Nanobody substitutions against a Campylobacter Tram-like protein

The surface this nanobody covers is a patch of strands bordered by loops, with aromatic and other nonpolar side chains among polar ones. It belongs to a Tram-like protein from an unclassified Campylobacter, and the sequence shown may be just one domain. All structures and binding outcomes here are a computer model's predictions, not measurements.

Target: MNTLNKGINMLNFTNMNYIDLKAFTKKKTIFCALNSNAFCMSYEGKNRFLQKDGLALLSLQEELYKTFNLKQKLRYFFIKNALCSKAKTILEEKGFICSYVI

Starting nanobody: QVQLQESGGGLVQAGGSLRLSCAASGSGILFLILGWYRQAPGKLRELVAAIDFMGETEYADSVKGRFTISRDNAKNTVYLQMNSLKAEDTAVYYCNAERNVNGKTYDYWGQGTQVTVSS

Numbering is sequential along each chain and follows no antibody scheme. Substitutions are always in the binder, and each step is compared with the best design so far. CDR1, CDR2 and CDR3 are the nanobody's binding loops.

1. What happens when Ile51 goes to Tyr in CDR2 and Asn96 to Asp in CDR3, where neither has a steady target contact? Result: a predicted loss, with no reliable placement on the target. Added bulk or charge may disturb the nanobody itself, but the two effects cannot be separated.

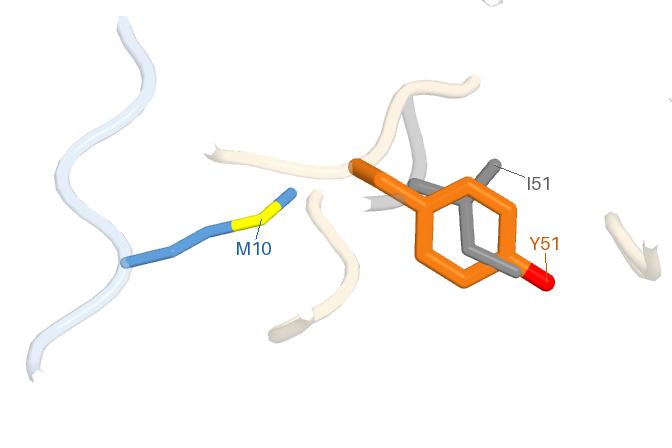
Ile51 to Tyr is overlaid on the earlier pose near target Met10, with the old side chain gray, the new one orange and the target blue. Throughout, dashed lines are the polar contacts of just the one model drawn; some don't hold up in repeat predictions, and the text doesn't count them.

2. Thr57 in CDR2 also lacks a steady contact. How does Thr57 to Leu fare together with Asn96 to Asp? Result: the modelled interaction gets weaker, and the pose is uncertain. Asp96 is common to both losses, which makes it a suspect, though it is never tested alone.

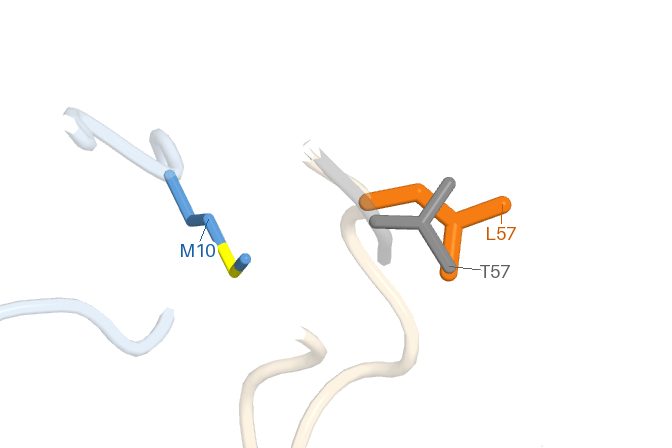
Thr57 to Leu is overlaid on the earlier pose near target Met10.

3. What about Ala50 to Tyr in CDR2 with Asn96 to Gln, again replacing residues without lasting contacts? Result: the variant is predicted to bind worse and has no dependable pose. Either larger side chain could crowd its neighbours. The starting design remains the best so far.

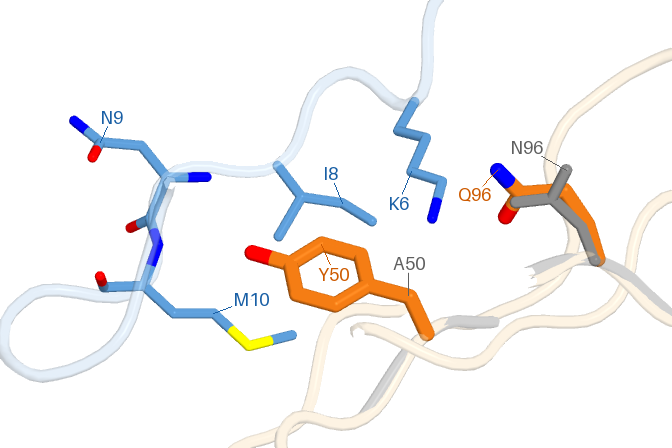
Ala50 to Tyr and Asn96 to Gln are overlaid on the earlier pose near target Lys6, Ile8, Asn9 and Met10.

4. Ile33 in CDR1 does not steadily touch the target. What does Ile33 to Thr do? Result: a predicted gain, and Thr33 is carried forward. It makes no steady contact either, and binder framework residue Asn73 stops packing against target Ile102. The contacts do not explain the improvement.

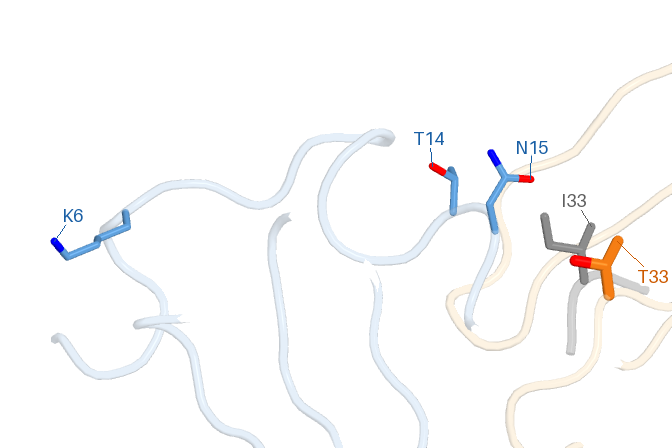
Ile33 to Thr is shown with target Lys6, Thr14 and Asn15.

5. Met54 in CDR2 lies against target Phe13, and Arg99 in CDR3 against target Tyr18. What follows from Met54 to Tyr plus Arg99 to Val? Result: a large predicted loss, leaving the binder without a trustworthy pose. Two contacting side chains change together, so neither can be singled out.

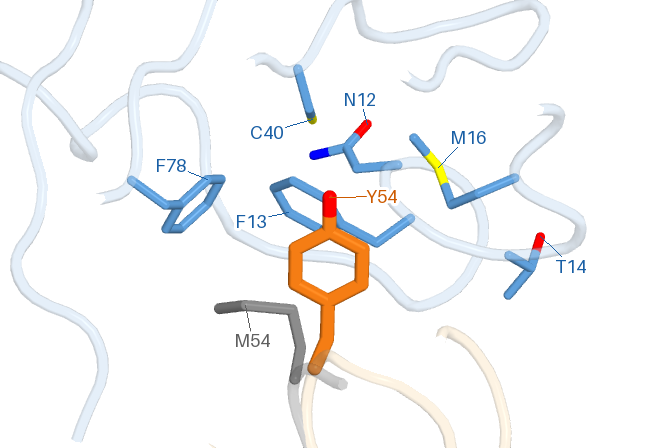
Met54 to Tyr is overlaid on the earlier pose near target Phe13, Met16, Cys40 and Phe78.

6. In CDR3, Glu98 has no steady contact and Val101 only grazes target Tyr18. What is the effect of Glu98 to Gln with Val101 to Leu? Result: the modelled interaction gets stronger, and both are kept. Leu101 packs against Tyr18, while Gln98 has no steady partner. Binder Asn100 gains a hydrogen bond to the backbone of target Met16, and binder Asn73 meets the target's Val101. Leucine's longer reach may help, but so may removing a negative charge.

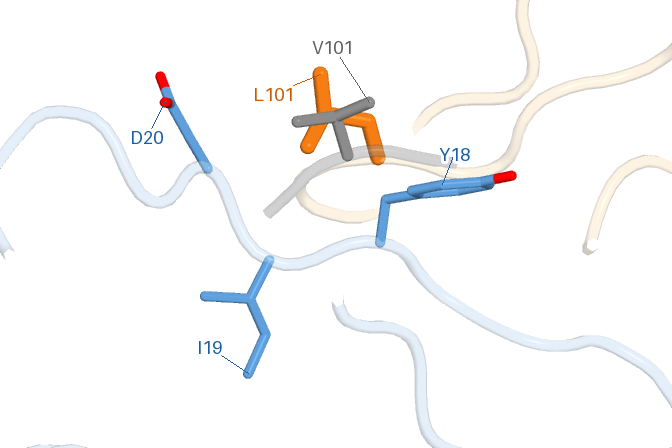
Val101 to Leu is shown with target Tyr18, Ile19 and Asp20.

7. Arg99 rests on target Tyr18. How does Arg99 to Ile fare alone? Result: it is expected to be a much weaker binder. Ile99 still touches Tyr18 and CDR3 gains backbone hydrogen bonds to target Asn17, but binder Ile29 and Asn76 lose hydrogen bonds to target Glu44 and Lys80. A long, positive side chain may suit the aromatic ring better than a short, branched one, which would also fit the loss with Val99.

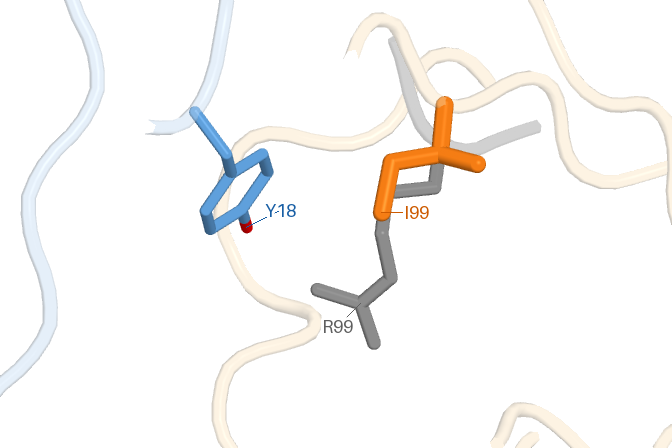
Arg99 to Ile is shown with target Tyr18.

8. Binder Phe31 in CDR1 sits among target Tyr18, Ala33, Cys40, Met41, Ser42 and Phe78, with its backbone hydrogen-bonded to Tyr18. What comes of Phe31 to Lys? Result: the modelled interaction gets far weaker, and no reliable pose emerges. The likely cause is that a flexible, charged chain replaces a flat ring in a mostly nonpolar pocket.

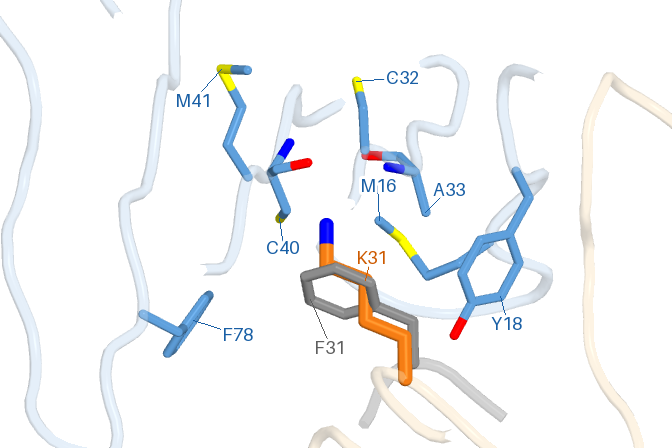
Phe31 to Lys is overlaid on the earlier pose among target Met16, Tyr18, Ala33, Cys40, Met41 and Phe78.

9. Nearby, the backbone of Gly28 hydrogen-bonds to target Tyr18 and Glu44. What if Gly28 goes to Asn while Phe31, in its pocket, goes to Tyr? Result: another large predicted loss, with an uncertain pose. The pocket may have no room or partner for a hydroxyl, or the loop may need glycine's backbone freedom. This pairing cannot tell which.

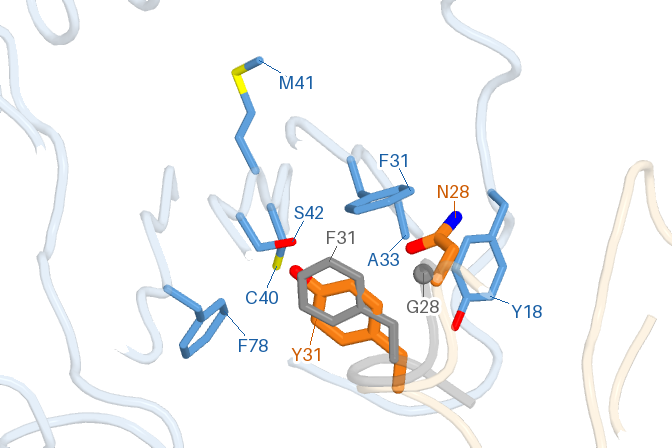
Phe31 to Tyr and Gly28 to Asn are shown with target Tyr18, Phe31, Ala33, Cys40, Ser42 and Phe78.

10. Met54 now touches target Phe13 and Phe78. What does Met54 to Phe bring? Result: the design is predicted to bind better, and Phe54 stays. The pose shifts, placing the new ring against target Met16 and Cys40. Binder Phe31 also reaches Met16, and the backbone of framework Ala74 hydrogen-bonds to target Lys80, though binder Phe53 and Ile29 give up contacts. A rigid nonpolar ring probably suits these sulfur-containing side chains. Tyr54 came paired with Val99, so its own effect remains unknown.

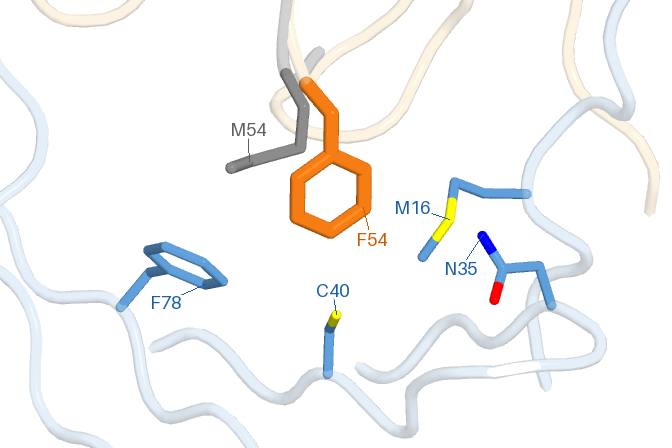
Met54 to Phe is shown with target Met16, Asn35, Cys40 and Phe78, the old binder overlaid on the new pose.

11. Asn100 in CDR3 lies against target Asn17 and shares a backbone-to-backbone hydrogen bond with target Tyr18. How does Asn100 to Tyr compare? Result: predicted binding is about the same, and Asn100 is retained. Tyr100 keeps both interactions and also touches target Asn15. The backbone bond needs no particular side chain, which may explain the tolerance.

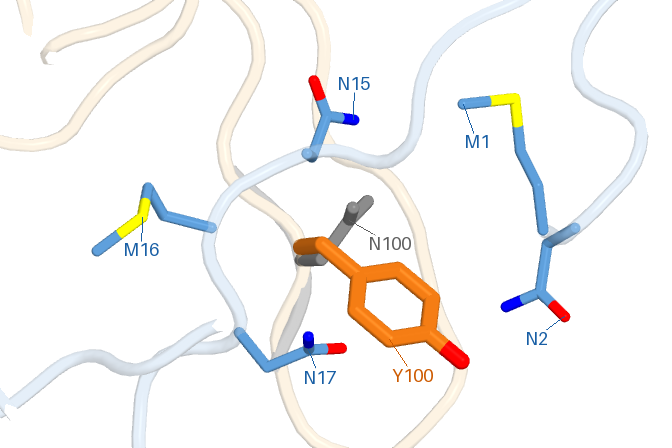
Asn100 to Tyr is shown with target Asn15, Met16 and Asn17.

12. Ile51 just brushes target Phe13. What happens with Ile51 to Lys? Result: the variant is expected to be a weaker binder. Lys51 finds no steady partner and the pose moves. Despite some new contacts, binder Leu30 leaves target Phe78 and binder Phe31 leaves target Met16. Isoleucine here usually points into a nanobody's core, so it may be supporting the loops.

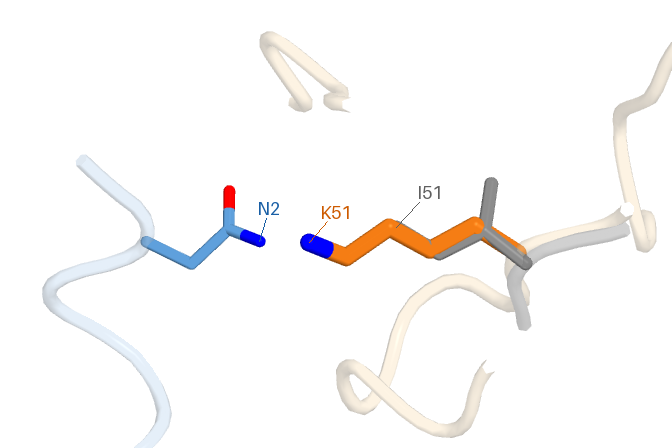
Ile51 to Lys is shown with target Asn2, the old binder overlaid on the new pose.

13. Asp52 in CDR2 packs against target Phe13. What does Asp52 to Glu, one carbon longer, do? Result: a predicted loss. Glu52 touches target Thr14 instead and the pose shifts, with binder Phe53 meeting target Phe13 and binder Phe54 trading target Cys40 for Ile8 and Met10. The extra length may push CDR2 out of position.

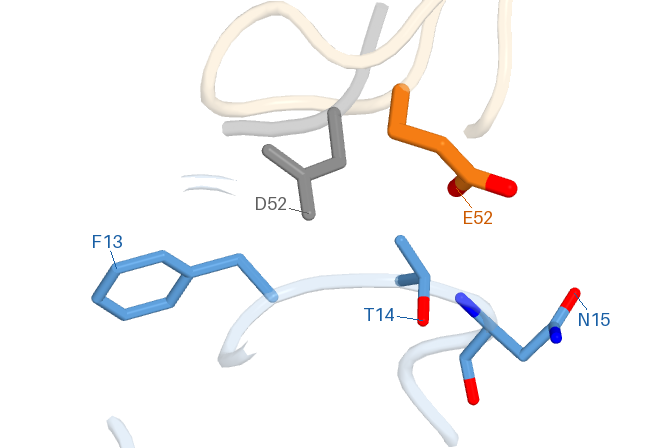
Asp52 to Glu is shown with target Phe13, Thr14 and Asn15.

14. Beside target Phe13, Ile51 makes light contact and Asp52 packs closely. How do Ile51 to Trp and Asp52 to Phe fare together? Result: the design is predicted to bind much worse, and its placement is unreliable. Neighbouring large rings may overcrowd the loop, though their separate shares are unknown.

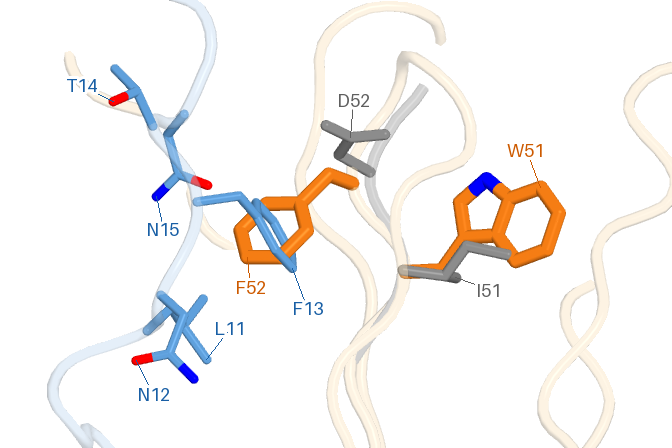
Ile51 to Trp and Asp52 to Phe are overlaid on the earlier pose near target Leu11, Asn12, Phe13, Thr14 and Asn15.

15. Glu58 in CDR2 touches target Leu11 and Asn12 and hydrogen-bonds to the Asn12 backbone, while Arg99 rests on target Tyr18. What follows from Glu58 to Lys with Arg99 to Lys? Result: the modelled interaction gets stronger, and both are carried forward. Lys58 lies against Phe13 and Lys99 stays on Tyr18. Binder Ala50 also reaches Phe13, Ala74 touches target Val101, and Asn100 hydrogen-bonds to target Asn15. Lysine offers an aromatic ring both a nonpolar stem and a positive tip, which may help at either site; the credit cannot be divided.

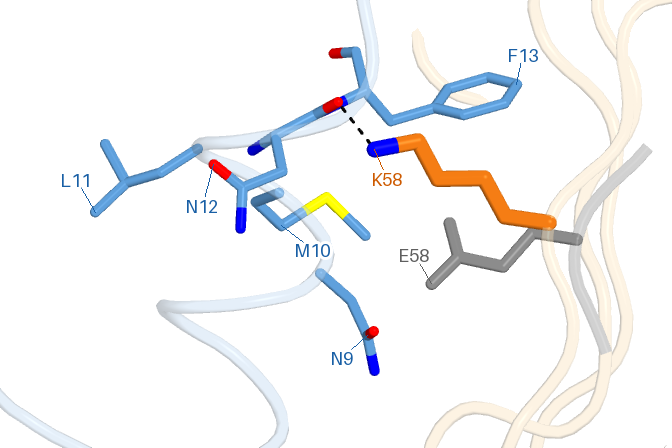
Glu58 to Lys is shown with target Leu11, Asn12 and Phe13.

16. Glu56 in CDR2 makes only glancing contact with target Phe13. What is the effect of Glu56 to Leu? Result: predicted binding is essentially unchanged, so Glu56 stays. Leu56 packs against target Leu11, Asn12 and Phe13, and binder Phe54 reaches target Ile8. Extra contact with this possibly mobile loop need not bring a gain.

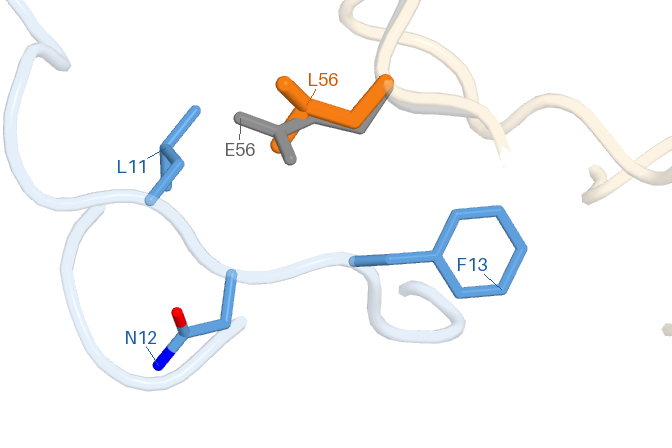
Glu56 to Leu is shown with target Leu11, Asn12 and Phe13, the old binder overlaid on the new pose.

17. Ile51 skims target Phe13, and Lys58 rests on it. What comes of Ile51 to Tyr with Lys58 to Gln? Result: a large predicted loss. Tyr51 only grazes target Asn2, and Gln58 has no steady contact. Binder Phe54, Ala74 and Asn100 lose their links to target Cys40, Val101 and Asn15, respectively. Disturbed loop support and lost Phe13 packing are both plausible causes.

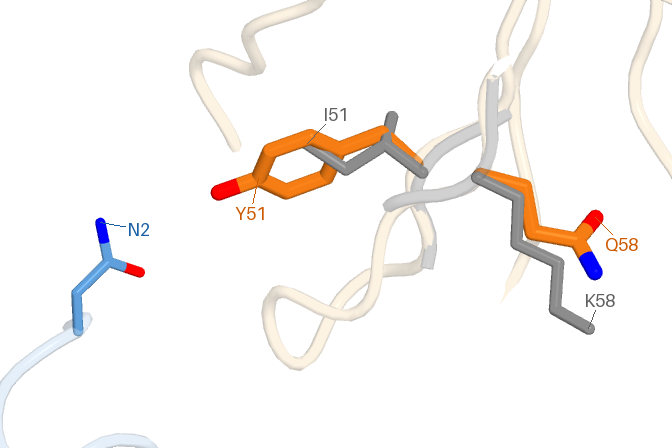
Ile51 to Tyr and Lys58 to Gln are shown with target Asn2, the old binder overlaid on the new pose.

18. Ile29 in CDR1 lightly touches target Tyr18 and Glu44. What does Ile29 to Phe do? Result: the modelled interaction gets much weaker. Phe29 only brushes those residues and target Lys80. Binder Ser27 and Asn76 gain contacts, but Ala74 loses target Lys80 and Val101, and Phe54 loses target Cys40. The ring may alter how CDR1 sits, disturbing packing farther away.

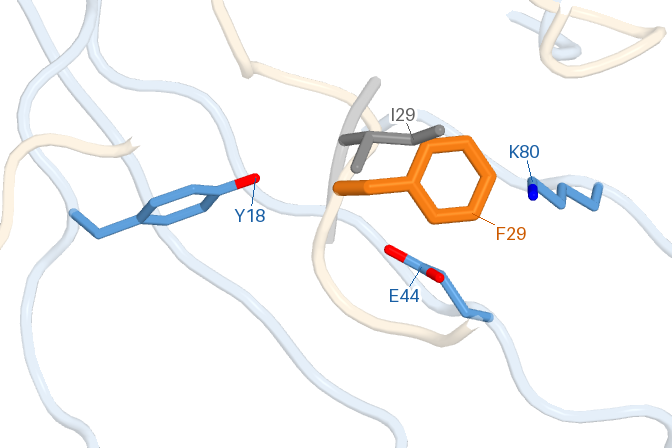
Ile29 to Phe is shown with target Tyr18, Glu44 and Lys80.

The best design overall comes from step 15. It carries Ile33 to Thr, Met54 to Phe, Glu58 to Lys, Glu98 to Gln, Arg99 to Lys and Val101 to Leu. Its modelled interface is confident, and it is predicted to bind far better than the start.

Final nanobody: QVQLQESGGGLVQAGGSLRLSCAASGSGILFLTLGWYRQAPGKLRELVAAIDFFGETKYADSVKGRFTISRDNAKNTVYLQMNSLKAEDTAVYYCNAQKNLNGKTYDYWGQGTQVTVSS

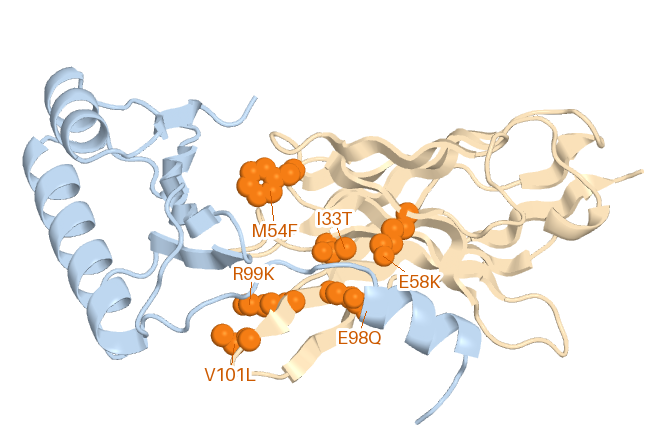
The final complex shows the target in pale blue and the binder in pale orange, with side chains that differ from the start as orange spheres.

The predictions favor nonpolar rings at the centre of this site: binder Phe31 in the pocket lined by target Met16, Tyr18, Ala33, Cys40, Met41, Ser42 and Phe78, and binder Phe54 against Met16 and Cys40. Binder Leu30 and Phe53 cover target Phe78. Target Tyr18 takes backbone hydrogen bonds from binder Gly28, Phe31, Leu32 and Asn100, flanked by a long, positive side chain at binder position 99 and leucine at 101. Target Phe13 is met by binder Thr33, Ala50, Asp52 and Lys58. In the final model, the polar side chains of binder Thr33, Gln98 and Asn100 all hydrogen-bond to target Asn15.

Binder positions 56 and 100 tolerate the substitutions tried, with no predicted benefit. The predictions disfavor lysine at 31 or 51, isoleucine at 99, a longer acid at 52 and a bulky ring at 29. Every variant that replaces Ile51 or Asn96 is predicted to bind worse, mostly in paired substitutions, so both are best left alone despite making little or no contact with the target.